# Reading a nanobody interface around W69

## The site and the starting design

W69 of the target is a broad, flat aromatic side chain on a strand, and a binder can cover it with greasy contacts. Around it lie very different neighbors: A43, L46, R47, T49 and E50 on helices, then N51, R52, P53 and H54 in a loop, with P70, P71 and R72 after the tryptophan. The site therefore offers a greasy patch, a positive charge at R47 and a negative one at E50.

The target is a DUF2188 domain-containing protein from Mycobacteriaceae; DUF stands for "domain of unknown function". The sequence used here may be one domain of it.

Target sequence: MTTKWDVVVIEPTDPGITKPSDEELQATTIDGADEADARQIYADRLRATENRPHTAVQLRCEGRIIEHWPPR

The binder is a nanobody, a single antibody domain that mostly grips through three loops, CDR1, CDR2 and CDR3. Residues are numbered sequentially along each chain, not by an antibody scheme.

Starting binder sequence: QVQLVESGGGLVQAGGSLRLSCAASGSVGRVINVGWYRQAPGKQRDFLAVIVRGGGADYADSVKGRFTISRDNAKNTAYLQMNSLKVEDTAVYYCAALILNGGPKVYWGQGTQVTVSS

Backbone model:
Amino acid sequence: MTTKWDVVVIEPTDPGITKPSDEELQATTIDGADEADARQIYADRLRATENRPHTAVQLRCEGRIIEHWPPR
Amino acid sequence: QVQLVESGGGLVQAGGSLRLSCAASGSVGRVINVGWYRQAPGKQRDFLAVIVRGGGADYADSVKGRFTISRDNAKNTAYLQMNSLKVEDTAVYYCAALILNGGPKVYWGQGTQVTVSS
Repeated sequence: MTTKWDVVVIEPTDPGITKPSDEELQATTIDGADEADARQIYADRLRATENRPHTAVQLRCEGRIIEHWPPR
Repeated sequence: QVQLVESGGGLVQAGGSLRLSCAASGSVGRVINVGWYRQAPGKQRDFLAVIVRGGGADYADSVKGRFTISRDNAKNTAYLQMNSLKVEDTAVYYCAALILNGGPKVYWGQGTQVTVSS
């Protein structure tokens, strides 16, 4: 139970912003109970990008980025 | 299986224009987002643009005002209109799509070469 998995969502502070600067973005960290839970959270947040062109989503393990939307 | 295929690349003089296409075929589920990327030899892959299913788009600063992303959901196809091309735009261009096929998954095309001559 020592490996930390989480999801980071990076998105505009104001959803009406059409071209945000870095200062207009916020990061929200959502802890997973384990890898499977974090991967489900990641999948759910990926689906939510359907109408959010300025949102990035990261799946992390021990602070290392494992997956990233948009891909790099 | 889902397959992404880029087309429309080629040789063009600086100042010219090209339109790239990214067509998804096969057992295509719901295409959520499509992005365009490029990679020149010896360089990292660069993000260029993304369009979401709702129609909103985001662009890298390096191409803002010159490139326009669009999509035709009925055809499962996305486009990249590239205007005012420069020699430094020379690269292999890739599309990537986030597709809901059960769960969401990213698919990549094989790439299309764009060469801009001065």

The structures are models, and every effect on binding described here comes from a computed interface score, not from a laboratory measurement.

In the starting model, the binder's CDR1 places R30 in a salt bridge with the target's E50, I32 against E50, and N33 against W69 with a hydrogen bond to T49. In CDR2, V52 touches E50, N51 and P53, R53 pairs with E50, and D58 reaches P53 and H54. In CDR3, L98 and V106 cover W69, L100 lies on R47, and P104 sits over A43, L46 and R47. Framework residues Y37 and W108 lean on P71.

Each design below changes the working design, meaning the best one so far. A mutation is kept only if its design ranks higher.

## CDR1 and CDR2 along the E50 to H54 stretch

What happens if R30N in CDR1 is combined with V52Y in CDR2?

Prediction: affinity falls steeply, and the working design stays as it is. Before the change, the binder's R30 forms a salt bridge with the target's E50, and V52 rests on E50, N51 and P53. The new side chains cannot be placed reliably. Neutral asparagine cannot form that salt bridge, a likely part of the loss, but the two mutations are not separated.

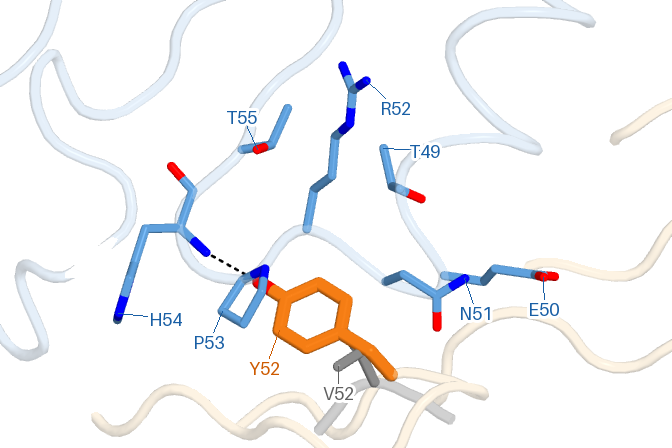
Close-up of V52Y near the target's E50, N51 and P53, with the old side chain in gray, the new one in orange and the target's residues in blue. Here and below, any dashes link polar atoms that lie close in one sampled model; the description keeps to bonds found in a majority of the models.

Does CDR2 gain from a longer greasy residue and an aromatic one, V52L with D58Y?

Prediction: this pair is harmful, so neither mutation is kept. L52 holds the same target neighbors as V52: E50, N51 and P53. Y58 still touches P53 and H54 but loses the hydrogen bond D58 makes to H54. Nearby, the binder's R53 loses its salt bridge and backbone pairing with E50, while V106 gains contact with P71. The weaker polar contacts probably outweigh that gain.

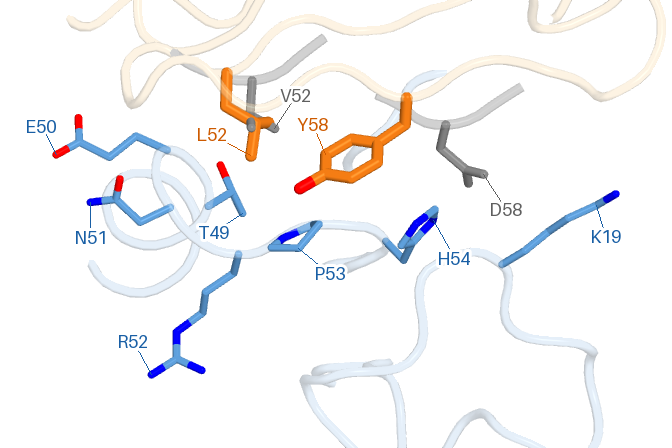
Close-up of V52L and D58Y beside the target's E50, N51, P53 and H54.

G56, also in CDR2, only grazes the target's P53. Should a large aromatic fill the space, as in G56Y?

Prediction: the design ranks lower, and G56 stays. This mutation is made alone, so the drop belongs to it. The model does not settle where Y56 sits, so its contacts cannot explain the result. One inference is that a bulky ring is hard to fit where glycine has no side chain at all.

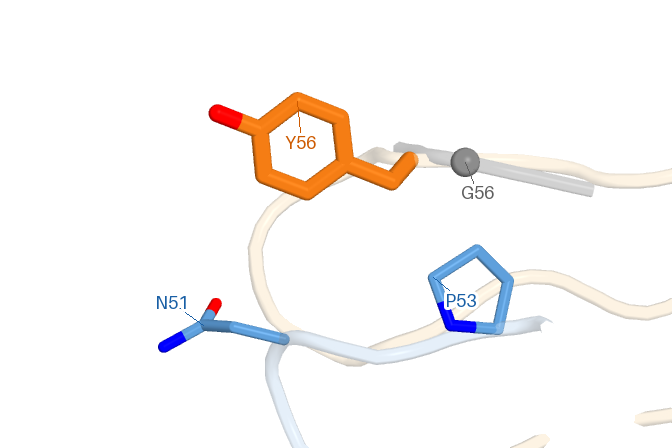
Close-up of G56Y near the target's N51 and P53.

What if the same position takes a greasy, branched residue while its neighbor keeps its charge: G56I with D58E?

Prediction: the pair comes out behind the working design, which is unchanged. D58 starts with contacts to the target's P53 and H54, including a hydrogen bond to H54; G56 has little to lose. Neither replacement has a dependable modelled position. Added bulk at 56 may again be a problem, but the contribution of D58E remains unknown.

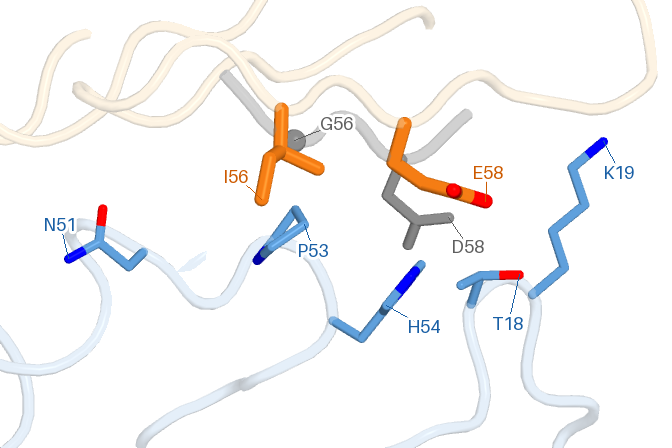
Close-up of G56I and D58E near the target's N51, P53 and H54.

## CDR3 over A43, L46 and R47

P104 of the binder covers A43, L46 and R47 of the target. Y59, in CDR2, has no steady contact with the target. How does Y59F with P104G fare?

Prediction: the double mutation is expected to reduce affinity, and it is dropped. Neither new residue is placed clearly. Glycine has no side chain with which to replace proline's greasy cover, which plausibly accounts for some of the loss. Y59F cannot be ruled out as a contributor.

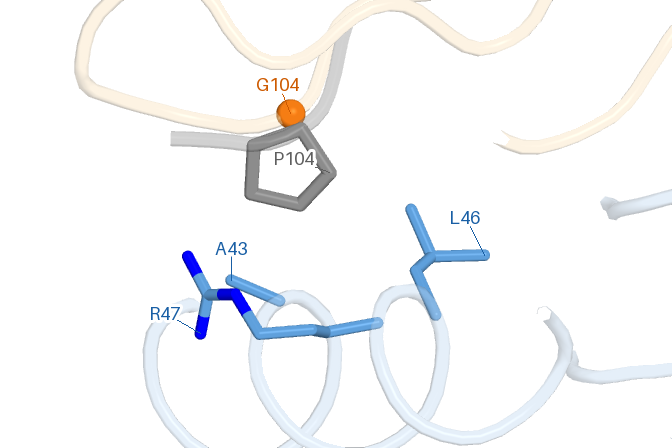
Close-up of P104G near the target's A43, L46 and R47.

Back in CDR2, can polar residues serve at two contact positions, V52K with D58Q?

Prediction: affinity falls by a large margin, and the working design goes on unaltered. V52 gives up a greasy side chain that rests on the target's E50, N51 and P53; D58 gives up an acid that bonds to H54. The new positions are uncertain. Lysine's charge could in principle suit E50, so charge alone does not explain the drop, and the contacts do not settle it.

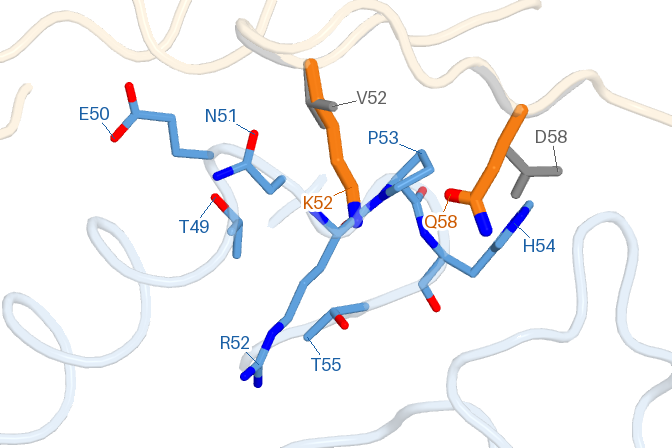
Close-up of V52K and D58Q laid onto the earlier design's pose, with the target's E50, N51, P53 and H54.

Would a greasy but differently shaped residue do P104's job? Consider P104V, paired with D58E.

Prediction: the design ranks lower, so both original residues remain. V104 keeps its contact with the target's L46 but loses A43 and R47. E58 holds its hydrogen bond to H54 but no longer touches P53. The narrower contact at both positions is a reasonable explanation, though the pair does not show which matters more.

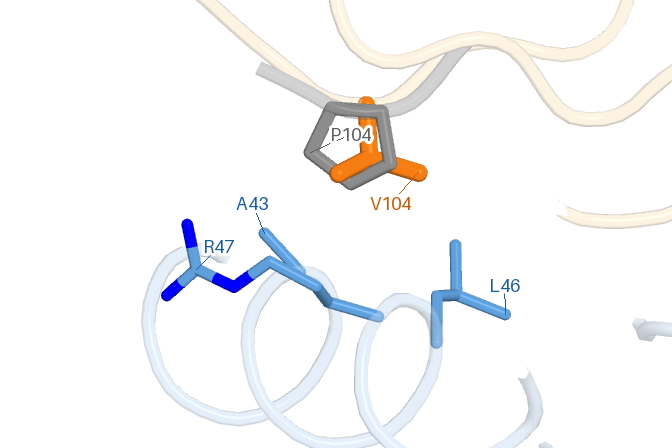
Close-up of P104V near the target's A43, L46 and R47.

## The binder residues facing W69

N33 in CDR1 lies against the target's W69 and hydrogen-bonds to T49. Is a greasy residue a better partner for the tryptophan, as in N33I?

Prediction: this single mutation is strongly harmful, and N33 stays. The model gives no reliable position for I33. Its side chain cannot make a hydrogen bond to T49, but it is also bulkier than asparagine, and crowding beside W69 is a plausible cause. The result alone does not separate the two.

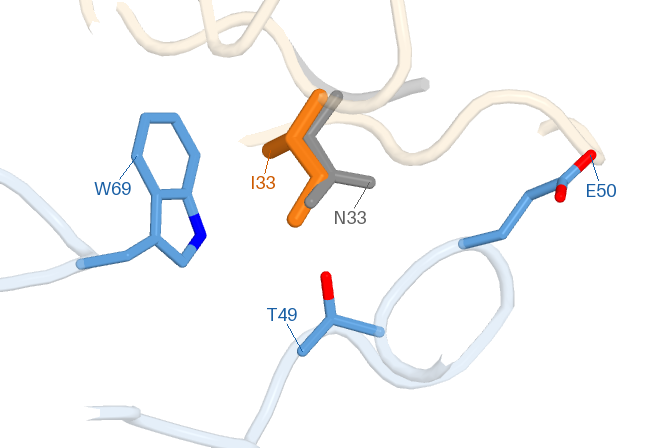
Close-up of N33I near the target's T49, E50 and W69.

L98 in CDR3 touches both L46 and W69 of the target. Can a more flexible greasy residue replace it, L98M, alongside Y59S in CDR2?

Prediction: the pair comes out behind, and nothing is carried forward. Methionine is greasy too, so polarity offers no simple reason at 98. Neither M98 nor S59 is placed well enough to interpret, and Y59 has no steady target contact to begin with. The contacts leave this loss unexplained.

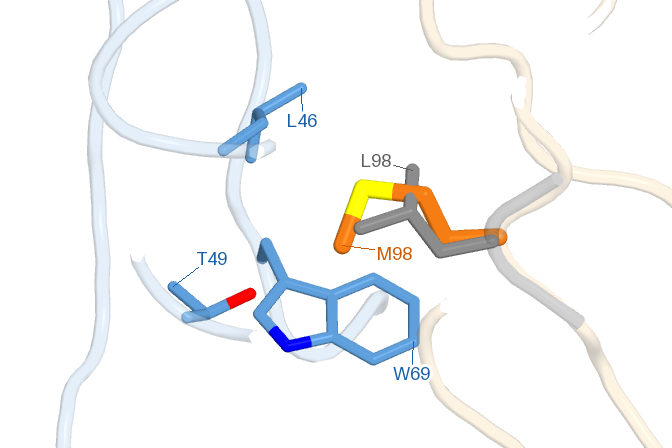
Close-up of L98M near the target's L46 and W69.

## Loop tips near R47 and E50

G102 in CDR3 comes only marginally near the target's R47. What does a small polar side chain do there, in G102T?

Prediction: the mutation is harmless, with affinity about level. It brings no advance, so the working design keeps G102. T102 has the same marginal contact with R47 as glycine, which fits the lack of change.

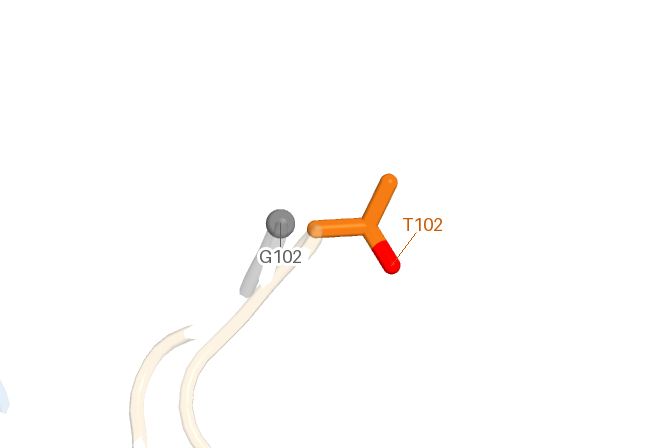
Close-up of G102T, with no target residue close enough to be drawn.

Can an acid at 104 exploit the positive charge of R47? The design carries P104E with Y59L.

Prediction: affinity falls, and the working design keeps P104 and Y59. E104 does gain a salt bridge with the target's R47, and it still touches A43 and R47. However, it loses L46, and the binder's R53 loses its salt bridge with E50. The new charge pair may not repay those losses. L59, like Y59, has no steady target contact, though its effect is not isolated.

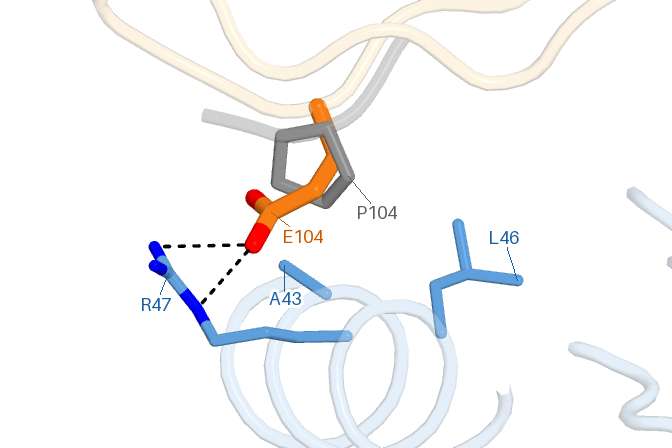
Close-up of P104E near the target's A43, L46 and R47.

What if tyrosine enters both CDR1 and CDR2, as R30Y with G56Y?

Prediction: the double mutation is harmful, and it is set aside. R30's salt bridge with the target's E50 becomes a hydrogen bond from Y30. Y56 now rests on N51 and P53, and V106 gains P71, but R53 loses its salt bridge with E50. The binder's K64 also comes near the target's K19, a pair of like charges. Weaker charge pairing with E50 is a likely factor.

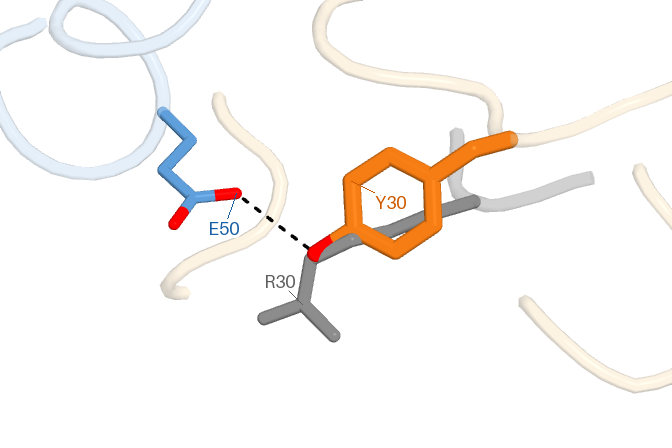
Close-up of R30Y near the target's E50.

Two glycines sit at loop tips: G54 near the target's E50 and N51, and G103 near R47. What do opposite charges do there, in G54K with G103D?

Prediction: affinity rises by a large margin, and both mutations enter the working design. K54 gains a salt bridge and a backbone-to-backbone hydrogen bond with the target's E50, and rests on E50 and N51. D103 gains a salt bridge with R47. Each new charge faces its opposite, a likely reason for the improvement, although the two contributions cannot be divided.

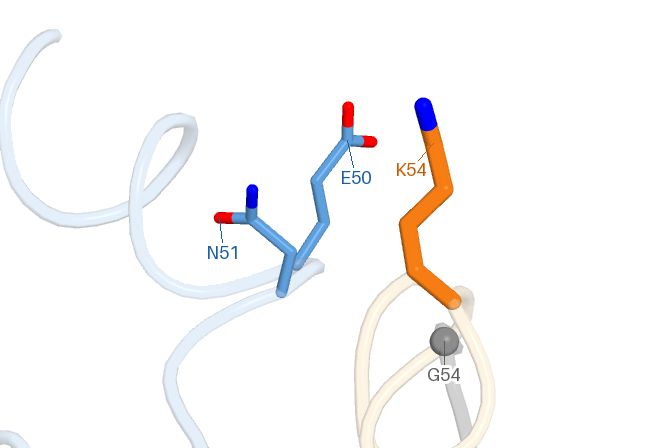
Close-up of G54K near the target's E50 and N51.

## CDR1 and CDR2 beside T49, E50 and W69

With K54 and D103 in place, does an aromatic at 33 suit the tryptophan? The mutations are N33Y and Y59L.

Prediction: the design ranks far lower, and the working design does not change. N33 starts with its contact to the target's W69 and its hydrogen bond to T49; Y33 has no dependable placement. Tyrosine is much larger than asparagine, so crowding is again a fair inference. Y59L is a second, unseparated change.

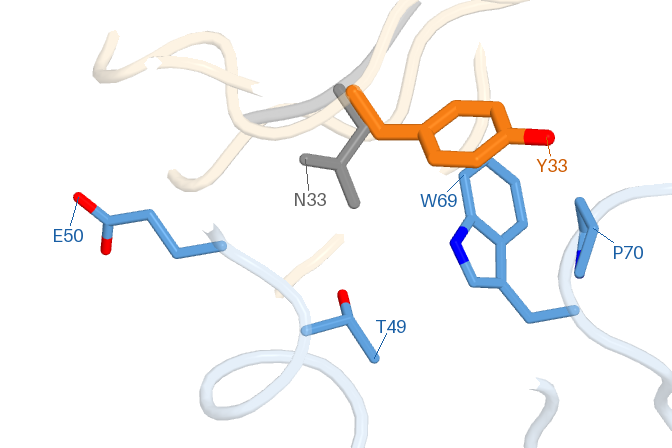
Close-up of N33Y near the target's T49, E50 and W69.

Can position 54 be polar without a charge while 56 carries a ring? This is K54N with G56Y.

Prediction: the pair is expected to reduce affinity severely, so K54 and G56 stay. N54 makes a hydrogen bond to the target's N51 and rests on it, but all of K54's listed contacts with E50 disappear. Y56 touches P53. Losing the positive charge opposite E50 probably contributes, while Y56 may add to the damage.

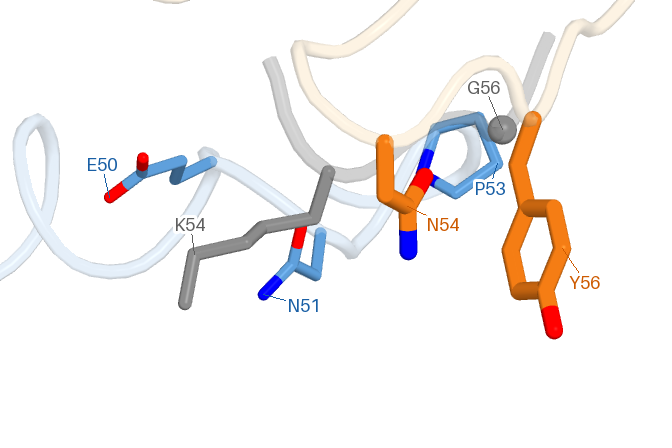
Close-up of K54N and G56Y near the target's E50, N51 and P53.

What if CDR1 becomes more polar at two adjoining positions, I32S with N33E?

Prediction: affinity falls sharply, and CDR1 keeps I32 and N33. S32 has only a slight contact with the target's E50. E33 contacts T49 and W69 and hydrogen-bonds to both, yet R53 loses its salt bridge with E50, and K54 loses its backbone pairing and packing there. K54's backbone bonds to N51 instead, and R30 gains contact with E50. An added acid near acidic E50 is a plausible source of trouble.

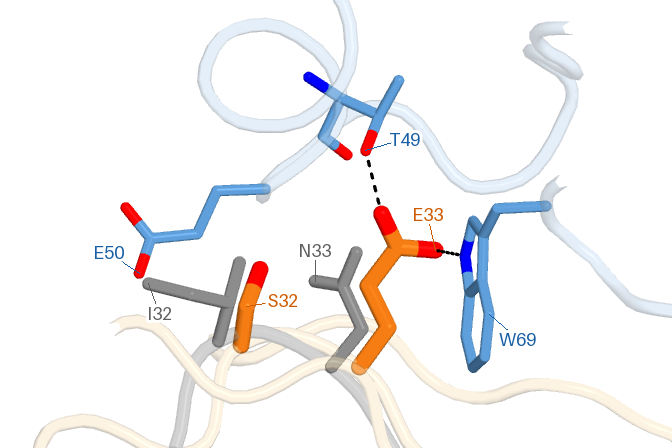
Close-up of I32S and N33E near the target's T49, E50 and W69.

Now consider a smaller residue at 33 and a neutral one at 58: N33A with D58N.

Prediction: the pair comes out ahead, and both mutations are carried forward. A33 stays against the target's W69 but gives up the hydrogen bond to T49. N58 keeps D58's contacts with P53 and H54, including the hydrogen bond to H54. R53 loses its salt bridge with E50, a cost that is evidently outweighed. A small, greasy side chain may suit W69, but credit cannot be assigned to either mutation.

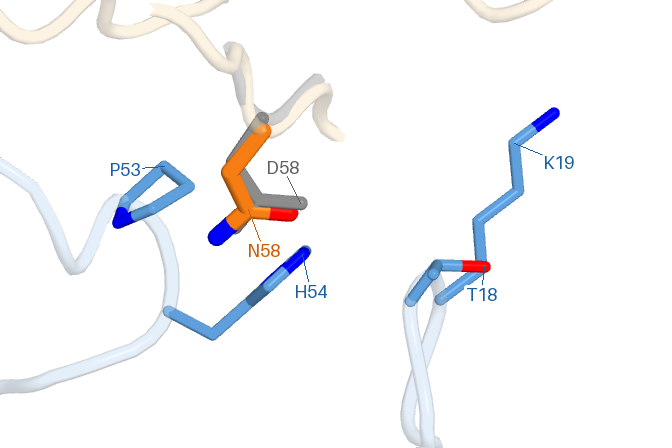
Close-up of D58N near the target's P53 and H54.

## Charge at R47 and the contact with H54

L100 in CDR3 rests on the target's R47. What does an acid do in its place, in L100D?

Prediction: this single mutation is helpful, and D100 joins the working design. It still touches R47 and adds a salt bridge. D103 loses its own salt bridge with R47, so the charge pairing moves along the loop; I32 also gains contact with R47. An acid facing a positive residue is the natural inference for the gain.

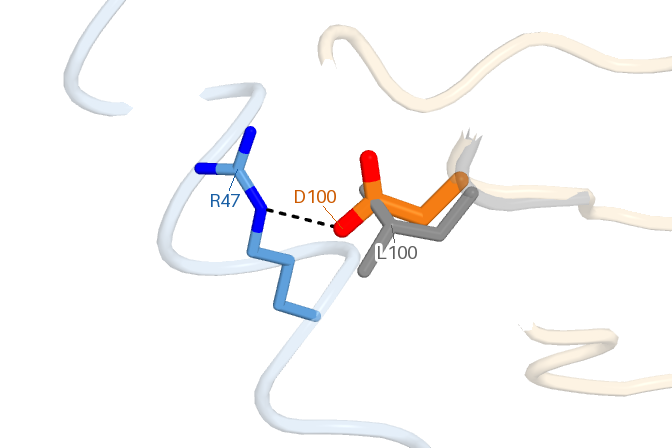
Close-up of L100D near the target's R47.

Is a longer side chain with the same amide group as good at 58, in N58Q?

Prediction: affinity is essentially unchanged, so N58 stays. Q58 keeps the hydrogen bond and contact with the target's H54 but loses P53. Preserving the polar contact with H54 may be enough to hold the ranking level.

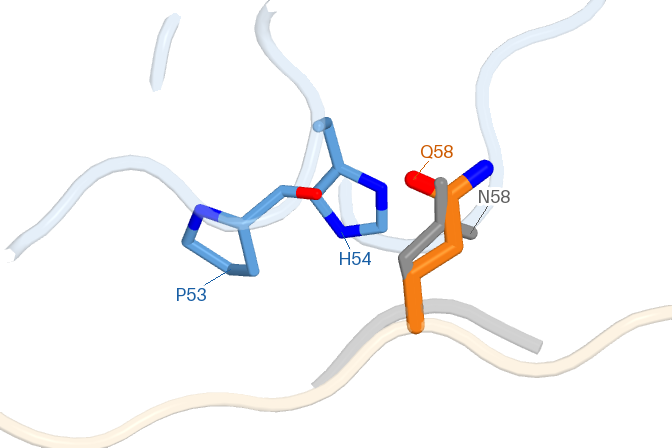
Close-up of N58Q near the target's P53 and H54.

The best design overall is therefore the one carrying N33A, G54K, D58N, L100D and G103D. It ranks far higher than the starting binder in the prediction.

Final binder sequence: QVQLVESGGGLVQAGGSLRLSCAASGSVGRVIAVGWYRQAPGKQRDFLAVIVRKGGANYADSVKGRFTISRDNAKNTAYLQMNSLKVEDTAVYYCAALIDNGDPKVYWGQGTQVTVSS

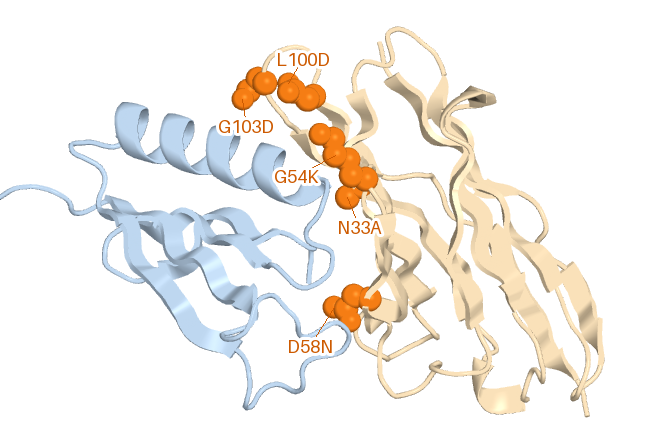
The whole final complex, with the target in pale blue, the binder in pale orange and the side chains that differ from the start as orange spheres.

## What this target wants from a binder

The predictions favor matching charge at two places. Opposite the target's E50, they favor positive residues: K54 arrives in a strongly improved design, and designs that replace R30 or K54 rank lower, though always with a second mutation present. Opposite R47, they favor an acid at 100, where L100D helps on its own. D103 arrives with K54 and later loses its salt bridge to D100, so its separate value is uncertain. An acid at 104 is no substitute, at least alongside Y59L.

Around W69, the predictions favor a small residue at 33. Isoleucine alone is strongly harmful, and tyrosine and glutamate fare badly in pairs; alanine succeeds, but together with D58N. Keeping L98 and P104 as greasy cover is also favored, since every replacement tried ranks lower, although each came with a partner.

In CDR2, the predictions favor V52 against E50, N51 and P53, again with the caution that its replacements were never tested alone. G56 is best left without a side chain: tyrosine there is harmful by itself. At 58, a neutral amide that reaches H54 is favored, with asparagine and glutamine nearly equal in the final setting. Position 102 tolerates glycine or threonine. Y59 has no steady target contact, and its own importance remains open.

The broader lesson is to judge a new contact by what it displaces. In these models, a gained salt bridge or aromatic contact does not guarantee a better design when neighboring contacts are lost.